Side-chain substitutions in a minibinder against profilin

The target was profilin from Chytridiomycetes.

Target sequence: MNQLLQEALLSTHHVQHAAIIKRKDGSVKAKSPLFELSPADYSKILMAFENPREVRTGEASISLMDVAYRAVRADNLSLYAKNQDKSGIIVAKTHGHFILSTYDGTMFASVCAEAVEKLADYFRKKNK

Starting binder sequence: MVEVRRVPASEITFGPLDEVEVDGERYEVFFERPRRGRSALYLVNSDGDAFKYIGKDTRAIFKELQ

Modelled complex:
């Protein structure tokens, strides 16, 4: 799984950090080397997909990895959220996983999002 | 040359992900990914005119707009 993450996401050069997480329990199936994720980060992602309307309509940012993001998209399939410094997070939900990426202000969020969503569609075709 | 088609702004359902400036004109860039179908990129100028990117390579649009 780490090679898939590297080839599908990191090789684009528009993904800063990436991880593939099991939806069931938050266990990390793959991650980029310096990406630090906590159980609290998993819980916040899970809650965002359970209550996407609150994420979209709230004035409150979503805080992941001690960074505050504001939602651009939040629905049953995906969470796109941006920070003021032009960094952001792209999360796709599949049958069994969350595919999670960050991008920094030197990267294009749309390229990151396309890569994440393509990998998510690959997982969906395989019922993962 | 960036290949675009003018479209109704109603095709855009999410917020912008990127922002570019070309020859003094600012564009917001929107990424749309339906549950079924292909990804789509949209550009919206300062007047609210919406354009859909019809090219094949997402990264090419950002190179062309810089």
């Amino acid at each position: 799984m780490n090679q898939l993450l590297q080839e599908a996401l990191l090789s684009t050069h528009h993904v800063q950090h990436a991880a593939i997480i099991k939806r069931k329990d938050g266990s990390v199936k793959a991650k980029s080397p310096l990406f630090e994720l906590s159980p609290a980060d998993y819980s916040k992602i899970l809650m965002a997909f359970e209550n996407p309307r609150e994420v979209r309509t709230g004035e409150a940012s979503i805080s992941l990895m001690d960074v505050a993001y504001r939602a651009v998209r939040a629905d049953n399939l995906s969470l796109y959220a941006k920070n003021q410094d032009k960094s952001g997070i792209i999360v796709a939900k599949t049958h069994g996983h969350f595919i999670l990426s960050t991008y920094d202000g030197t990267m294009f969020a749309s390229v990151c999002a396309e890569a994440v969503e393509k990998l998510a569609d690959y997982f969906r075709k395989k019922n993962k | 040359m960036v290949e675009v088609r003018r479209v109704p702004a109603s095709e855009i359902t999410f917020g912008p992900l990127d922002e570019v400036e070309v020859d003094g004109e600012r564009y917001e860039v929107f990424f749309e990914r339906p549950r079924r179908g292909r990804s789509a990129l949209y550009l919206v100028n300062s007047d609210g005119d919406a354009f859909k990117y019809i090219g094949k390579d997402t990264r090419a649009i950002f190179k062309e707009l810089q």

None of these binders was made or assayed; all structures and effects on binding were predicted.

1. In the D18E/F31I variant, predicted recognition of the target was poorer than in the starting design, which remained the parent. On binder strand 2, E18 preserved the aspartate's hydrogen bonds to target A109 and S110. On strand 3, I31 still met target Y80 and A113 and gained a backbone hydrogen bond to R73, but lost the phenylalanine's contacts with S110 and E114. Reduced coverage of the target helix may have contributed.

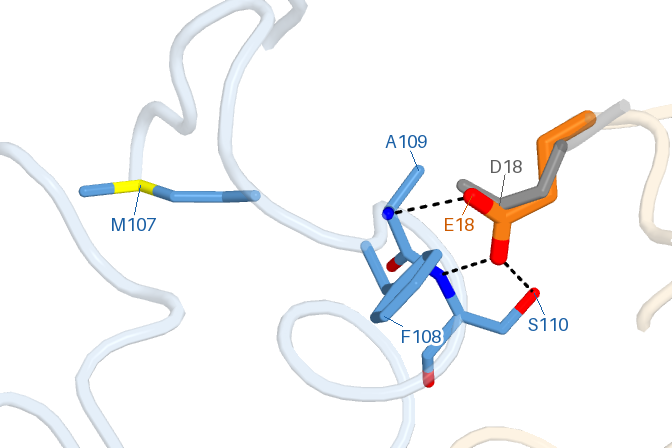
Binder D18E beside target M107, F108, A109 and S110, with the old side chain gray, the new one orange and target residues blue. The close-ups each come from a single predicted structure, whose polar contacts are dashed; only those that persist from model to model count as bonds in the text.

2. Given F14Y, L17S and R33E, the model expected greatly diminished binding, and the variant could not be placed reliably. In the parent, loop residue F14 lay against target R73, L17 on strand 2 against target V72, Y80 and A109, and R33 on strand 3 formed a salt bridge with target D121. Either the loss of nonpolar bulk or the charge reversal could have unsettled the interface.

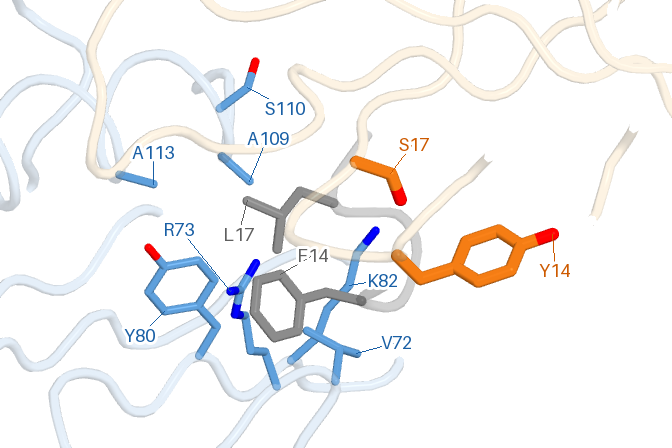
Binder L17S and F14Y, with target residues including V72, R73, Y80 and A109.

3. Introducing R35K and F62Y gave a decline in predicted binding. K35, on binder strand 3, touched target L77 as the arginine had. In the binder helix, Y62 retained the ring contacts with target F108, S110 and V111 and added a hydrogen bond to S110. The contacts alone did not explain the decline.

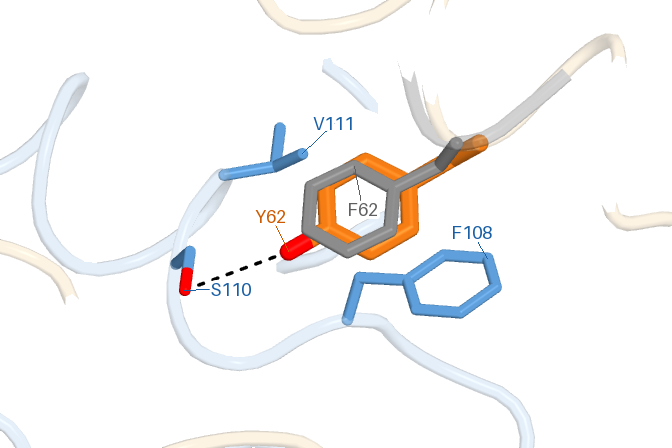
Binder F62Y alongside target F108, S110 and V111.

4. In the L17V/D18I/F31W variant, computed recognition was much poorer, and no dependable binding geometry emerged. The parent's D18 had hydrogen-bonded to the backbone of target A109 and S110, at the start of a helix, where exposed amide groups suit a carboxylate. An isoleucine side chain cannot accept such bonds. The shorter V17 and bulkier W31 may also have spoiled the binder's fit around target Y80.

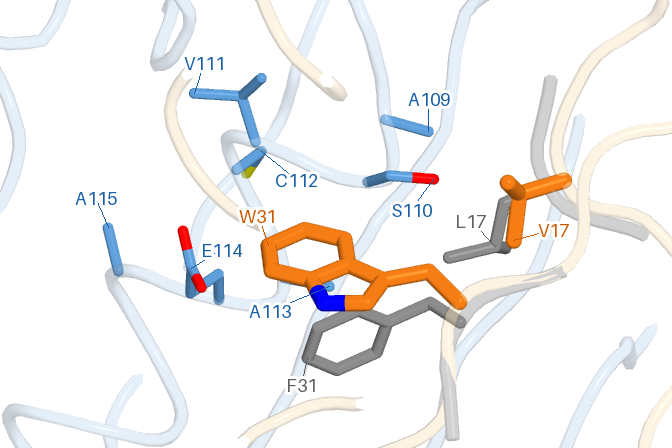
Binder F31W and L17V superimposed on the parent's pose, with target residues A109 through A115.

5. With P16Y and D18W, binding was expected to be sharply diminished, and the binder's position was left uncertain. In the parent, the backbone of loop residue P16 had hydrogen-bonded to target K82. Removing proline may have loosened that loop, while tryptophan put a large ring in place of the carboxylate that had engaged target A109 and S110.

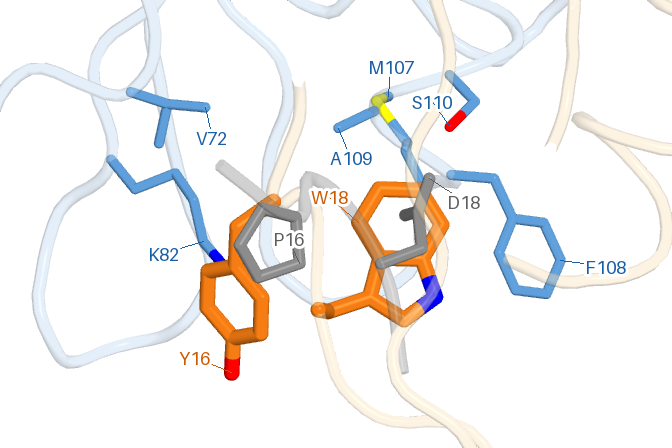
Binder P16Y and D18W superimposed on the parent's pose, near target V72, K82, F108, A109 and S110.

6. Introducing F14S, R35P and F62Y brought a decline in modelled binding. Binder S14 still touched target R73, but P35 lost the contact with target L77, and proline generally suits a strand poorly. Binder Y62 again hydrogen-bonded to target S110. Its presence here and in variant 3 suggested that the hydroxyl might not repay the cost of shedding water, although neither variant isolated it.

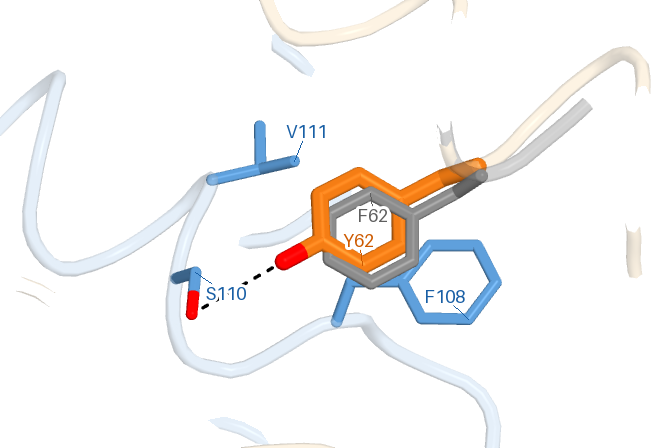
Binder F62Y in variant 6, with target F108, S110 and V111.

7. In the D57S/F62R variant, predicted recognition was much better, and this design became the parent. Binder D57, in the loop before the helix, had made no persistent contact, whereas S57 grazed target E114 and K118. Binder R62 kept only target F108 of the phenylalanine's partners. Elsewhere, binder L17 reached target I90 and binder E32 paired with target R73, while binder R33 lost its salt bridge to target D121. Both substitutions made the binder less negative, which may have suited the nearby acidic E114 of the target, but their contributions could not be separated.

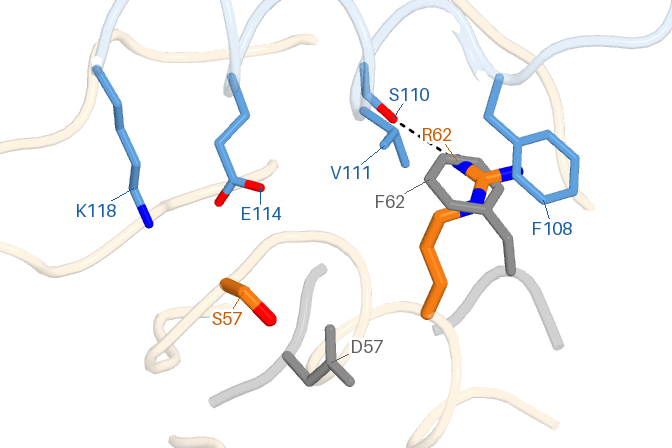
Binder F62R and D57S with target F108, S110, V111, E114 and K118.

8. Given S57R and R62F, the model expected binding far below that of the new parent. Binder F62 recovered target S110 and V111, while binder R57 found no lasting partner. The accompanying changes of variant 7 were reversed, including the contact with target I90 and the salt bridge to R73. Broader contact at position 62 was evidently not enough to sustain the gain.

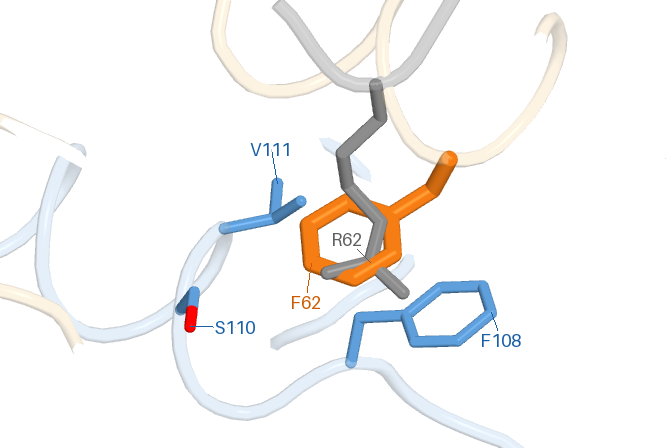
Binder R62F next to target F108, S110 and V111.

9. Introducing F31V, S57N and R62Y produced a steep decline in predicted binding, with no trustworthy arrangement of the complex. The parent's F31 had spanned target Y80, S110, A113, E114 and E117, a surface probably too broad for valine. The variant also replaced both residues acquired in variant 7, so the loss could not be assigned to position 31 alone.

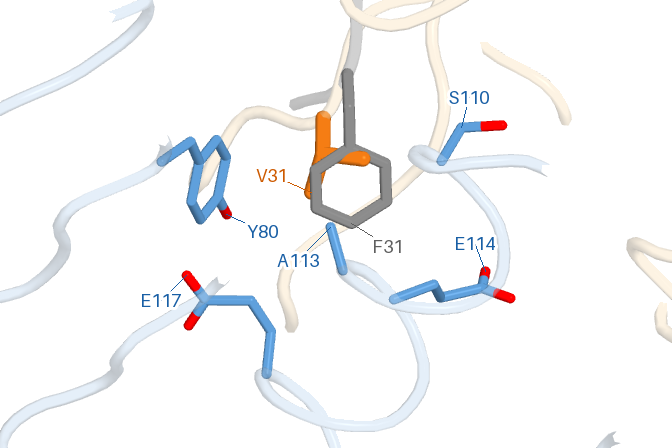
Binder F31V with target Y80, S110, A113, E114 and E117.

10. In the E21V/T58V variant, computed recognition was better, and both substitutions were carried forward. In the binder helix, V58 gave up the threonine's side-chain hydrogen bond to target E114, kept the backbone one, and extended its packing to F108, S110 and V111. Exchanging a hydroxyl for a methyl group plausibly suited this largely nonpolar patch. Position 21, on binder strand 2, had no stable target contact before or after, though an indirect effect remained possible.

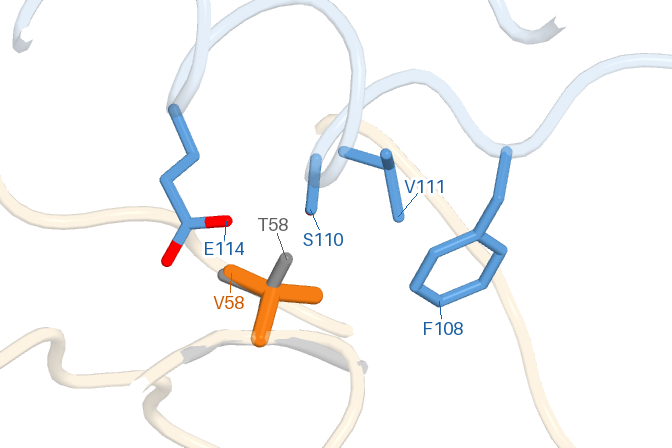
Binder T58V amid target F108, S110, V111 and E114.

11. With F31N and R33Q, binding was expected to be greatly diminished. Binder N31 touched target S110 and hydrogen-bonded to its backbone, but no longer covered Y80, A113, E114 or E117. Binder Q33 hydrogen-bonded to target S78 and E117, but lacked the salt bridge to target D75 that arginine made in this parent. The new polar contacts apparently could not make up for the missing ring and charge pair.

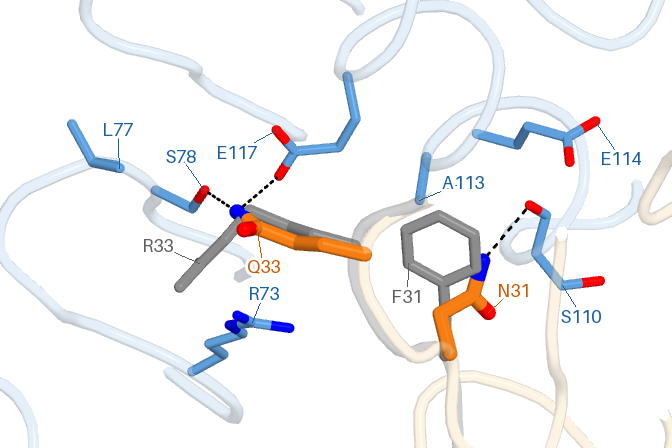
Binder R33Q and F31N, with target residues including R73, S78, S110, A113 and E117.

12. Introducing F14Y, V20L and S57G led to a large decline in modelled binding. Binder Y14 stayed against target R73 and added a hydrogen bond to D75, and L20, on strand 2, met target F108 as valine had. Binder G57 lost the serine's glancing contacts with target E114 and K118, and binder E32 lost its salt bridge to target R73. Glycine may have made the loop too flexible, but these modest changes did not clearly explain so large an effect.

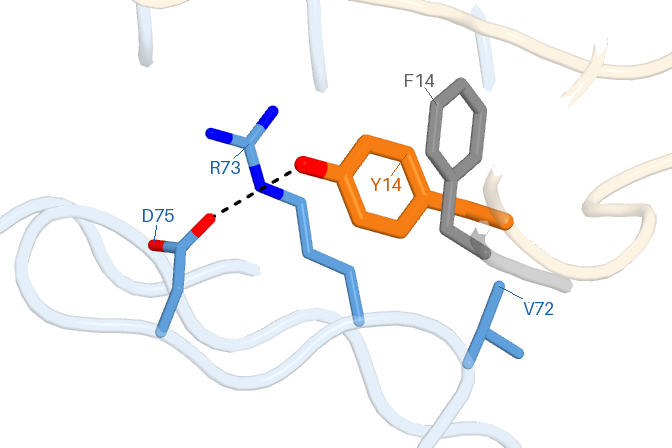
Binder F14Y near target V72, R73 and D75.

13. In the R33N/P34L/A60E variant, predicted recognition was better, and it became the parent. Binder R33 had paired with target D75 but also lain near the like-charged R73. N33 kept contact with target E117 and hydrogen-bonded to K118 and D121. Next along the strand, L34 exchanged proline's packing against target E117 and K118 for a backbone hydrogen bond to K118, which the backbone of binder R38 also engaged. E60, in the binder helix, had no regular partner. The new hydrogen bonds and the relief of repulsion offered a plausible joint explanation.

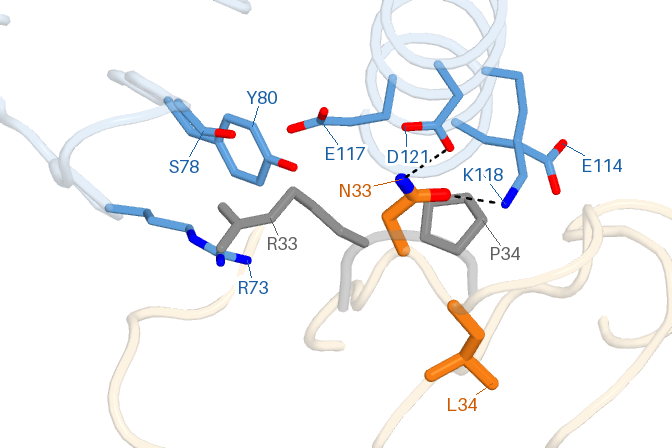
Binder R33N and P34L, with target residues including R73, E117, K118 and D121.

14. Given L34E, S39R and R59Y, the model expected severely diminished binding. Binder E34 lost the backbone bond to target K118. On strand 4, R39 traded serine's hydrogen bond to target E114 for a salt bridge with E117, but approached the target's positive R73 and R124. In the binder helix, Y59 kept target V111 and gained a backbone bond to E114, while losing the arginine's hold on T12. Repulsion and lost hydrogen bonds may have outweighed the gains.

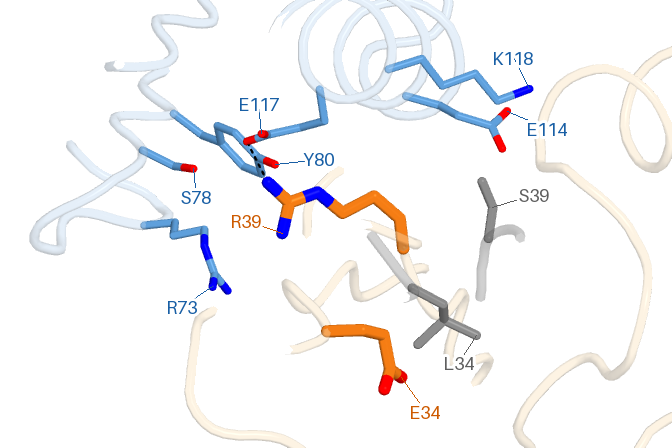
Binder S39R and L34E, with target residues including R73, E114, E117 and K118.

15. Introducing F14S, E28D and N33R gave no appreciable shift in predicted binding, and the parent was retained. Binder S14 only brushed target V72 and R73, and position 28, on strand 3, remained without a stable contact. Binder R33 formed a salt bridge with target D121 but sat close to the like-charged K118, so attraction and repulsion may have cancelled. The result cautioned against crediting asparagine alone for variant 13.

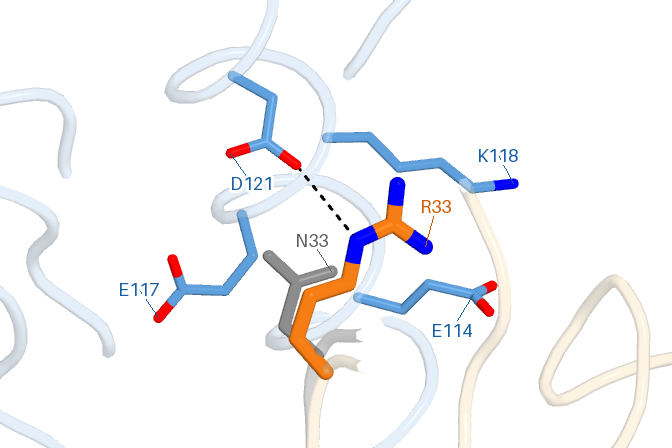
Binder N33R beside target E114, E117, K118 and D121.

16. In the D18Y/F31M variant, computed recognition was much poorer. Binder Y18 still hydrogen-bonded to target S110, but lost the bonds to the backbone of A109 and S110. Binder M31 held target A113 and E114 without reaching Y80 or S110, and binder L17 also parted from target Y80 and I90. The variant appeared to weaken both the polar anchor and the nonpolar core beside it.

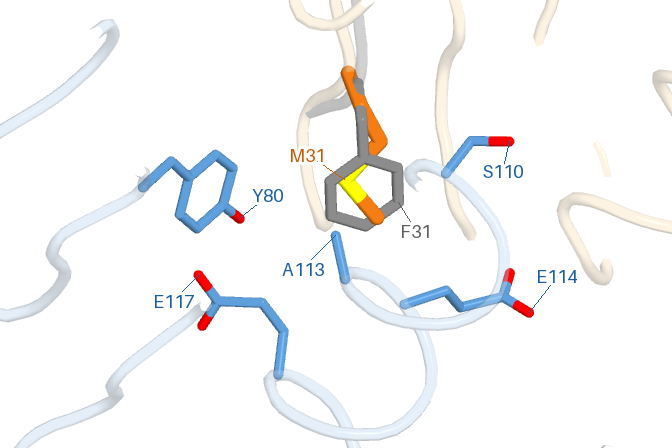
Binder F31M with target Y80, S110, A113, E114 and E117.

The best design overall was variant 13, which carried E21V, R33N, P34L, D57S, T58V, A60E and F62R. Its interface was modelled with confidence, and its predicted binding was far better than that of the starting design.

Final binder sequence: MVEVRRVPASEITFGPLDEVVVDGERYEVFFENLRRGRSALYLVNSDGDAFKYIGKSVREIRKELQ

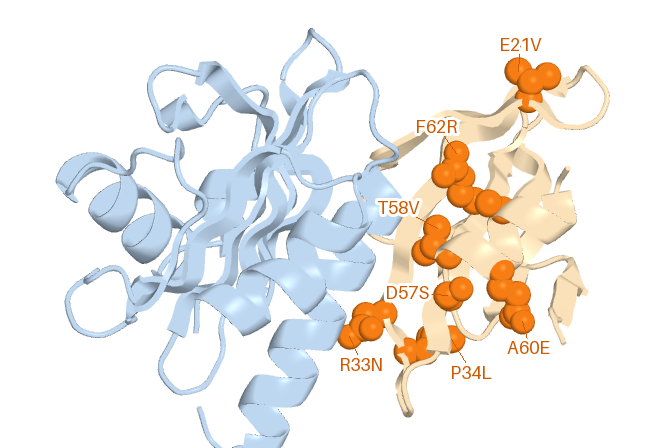
The whole final complex, with the target pale blue, the binder pale orange and side chains that differ from the start as orange spheres.

The predictions favored a binder that kept aspartate at position 18, to cap the target helix at A109 and S110, and phenylalanine at 31 with leucine at 17, to cover the surface around target Y80. Backbone hydrogen bonds from binder G15 and P16 to target V72 and K82 bordered this core. Every variant that altered position 17, 18 or 31 fared worse, although substitutions always came in groups and individual preferences remained inferences.

Around the core, the predictions favored a small polar serine at binder position 57, a nonpolar valine at 58 against target F108 and V111, and arginines at 59 and 62 reaching target T12 and F108, respectively. Along the target's charged E114, K118 and D121, they favored neutral hydrogen-bonding groups, supplied by binder S39, N33 and the backbone at 34 and 38, though one variant tolerated arginine at 33 together with serine at 14. They weighed against variants with bulky or nonpolar residues at binder position 18, smaller or polar ones at 31, tyrosine at 62, or an arginine at 39 that bought a salt bridge at the price of approaching target R73 and R124.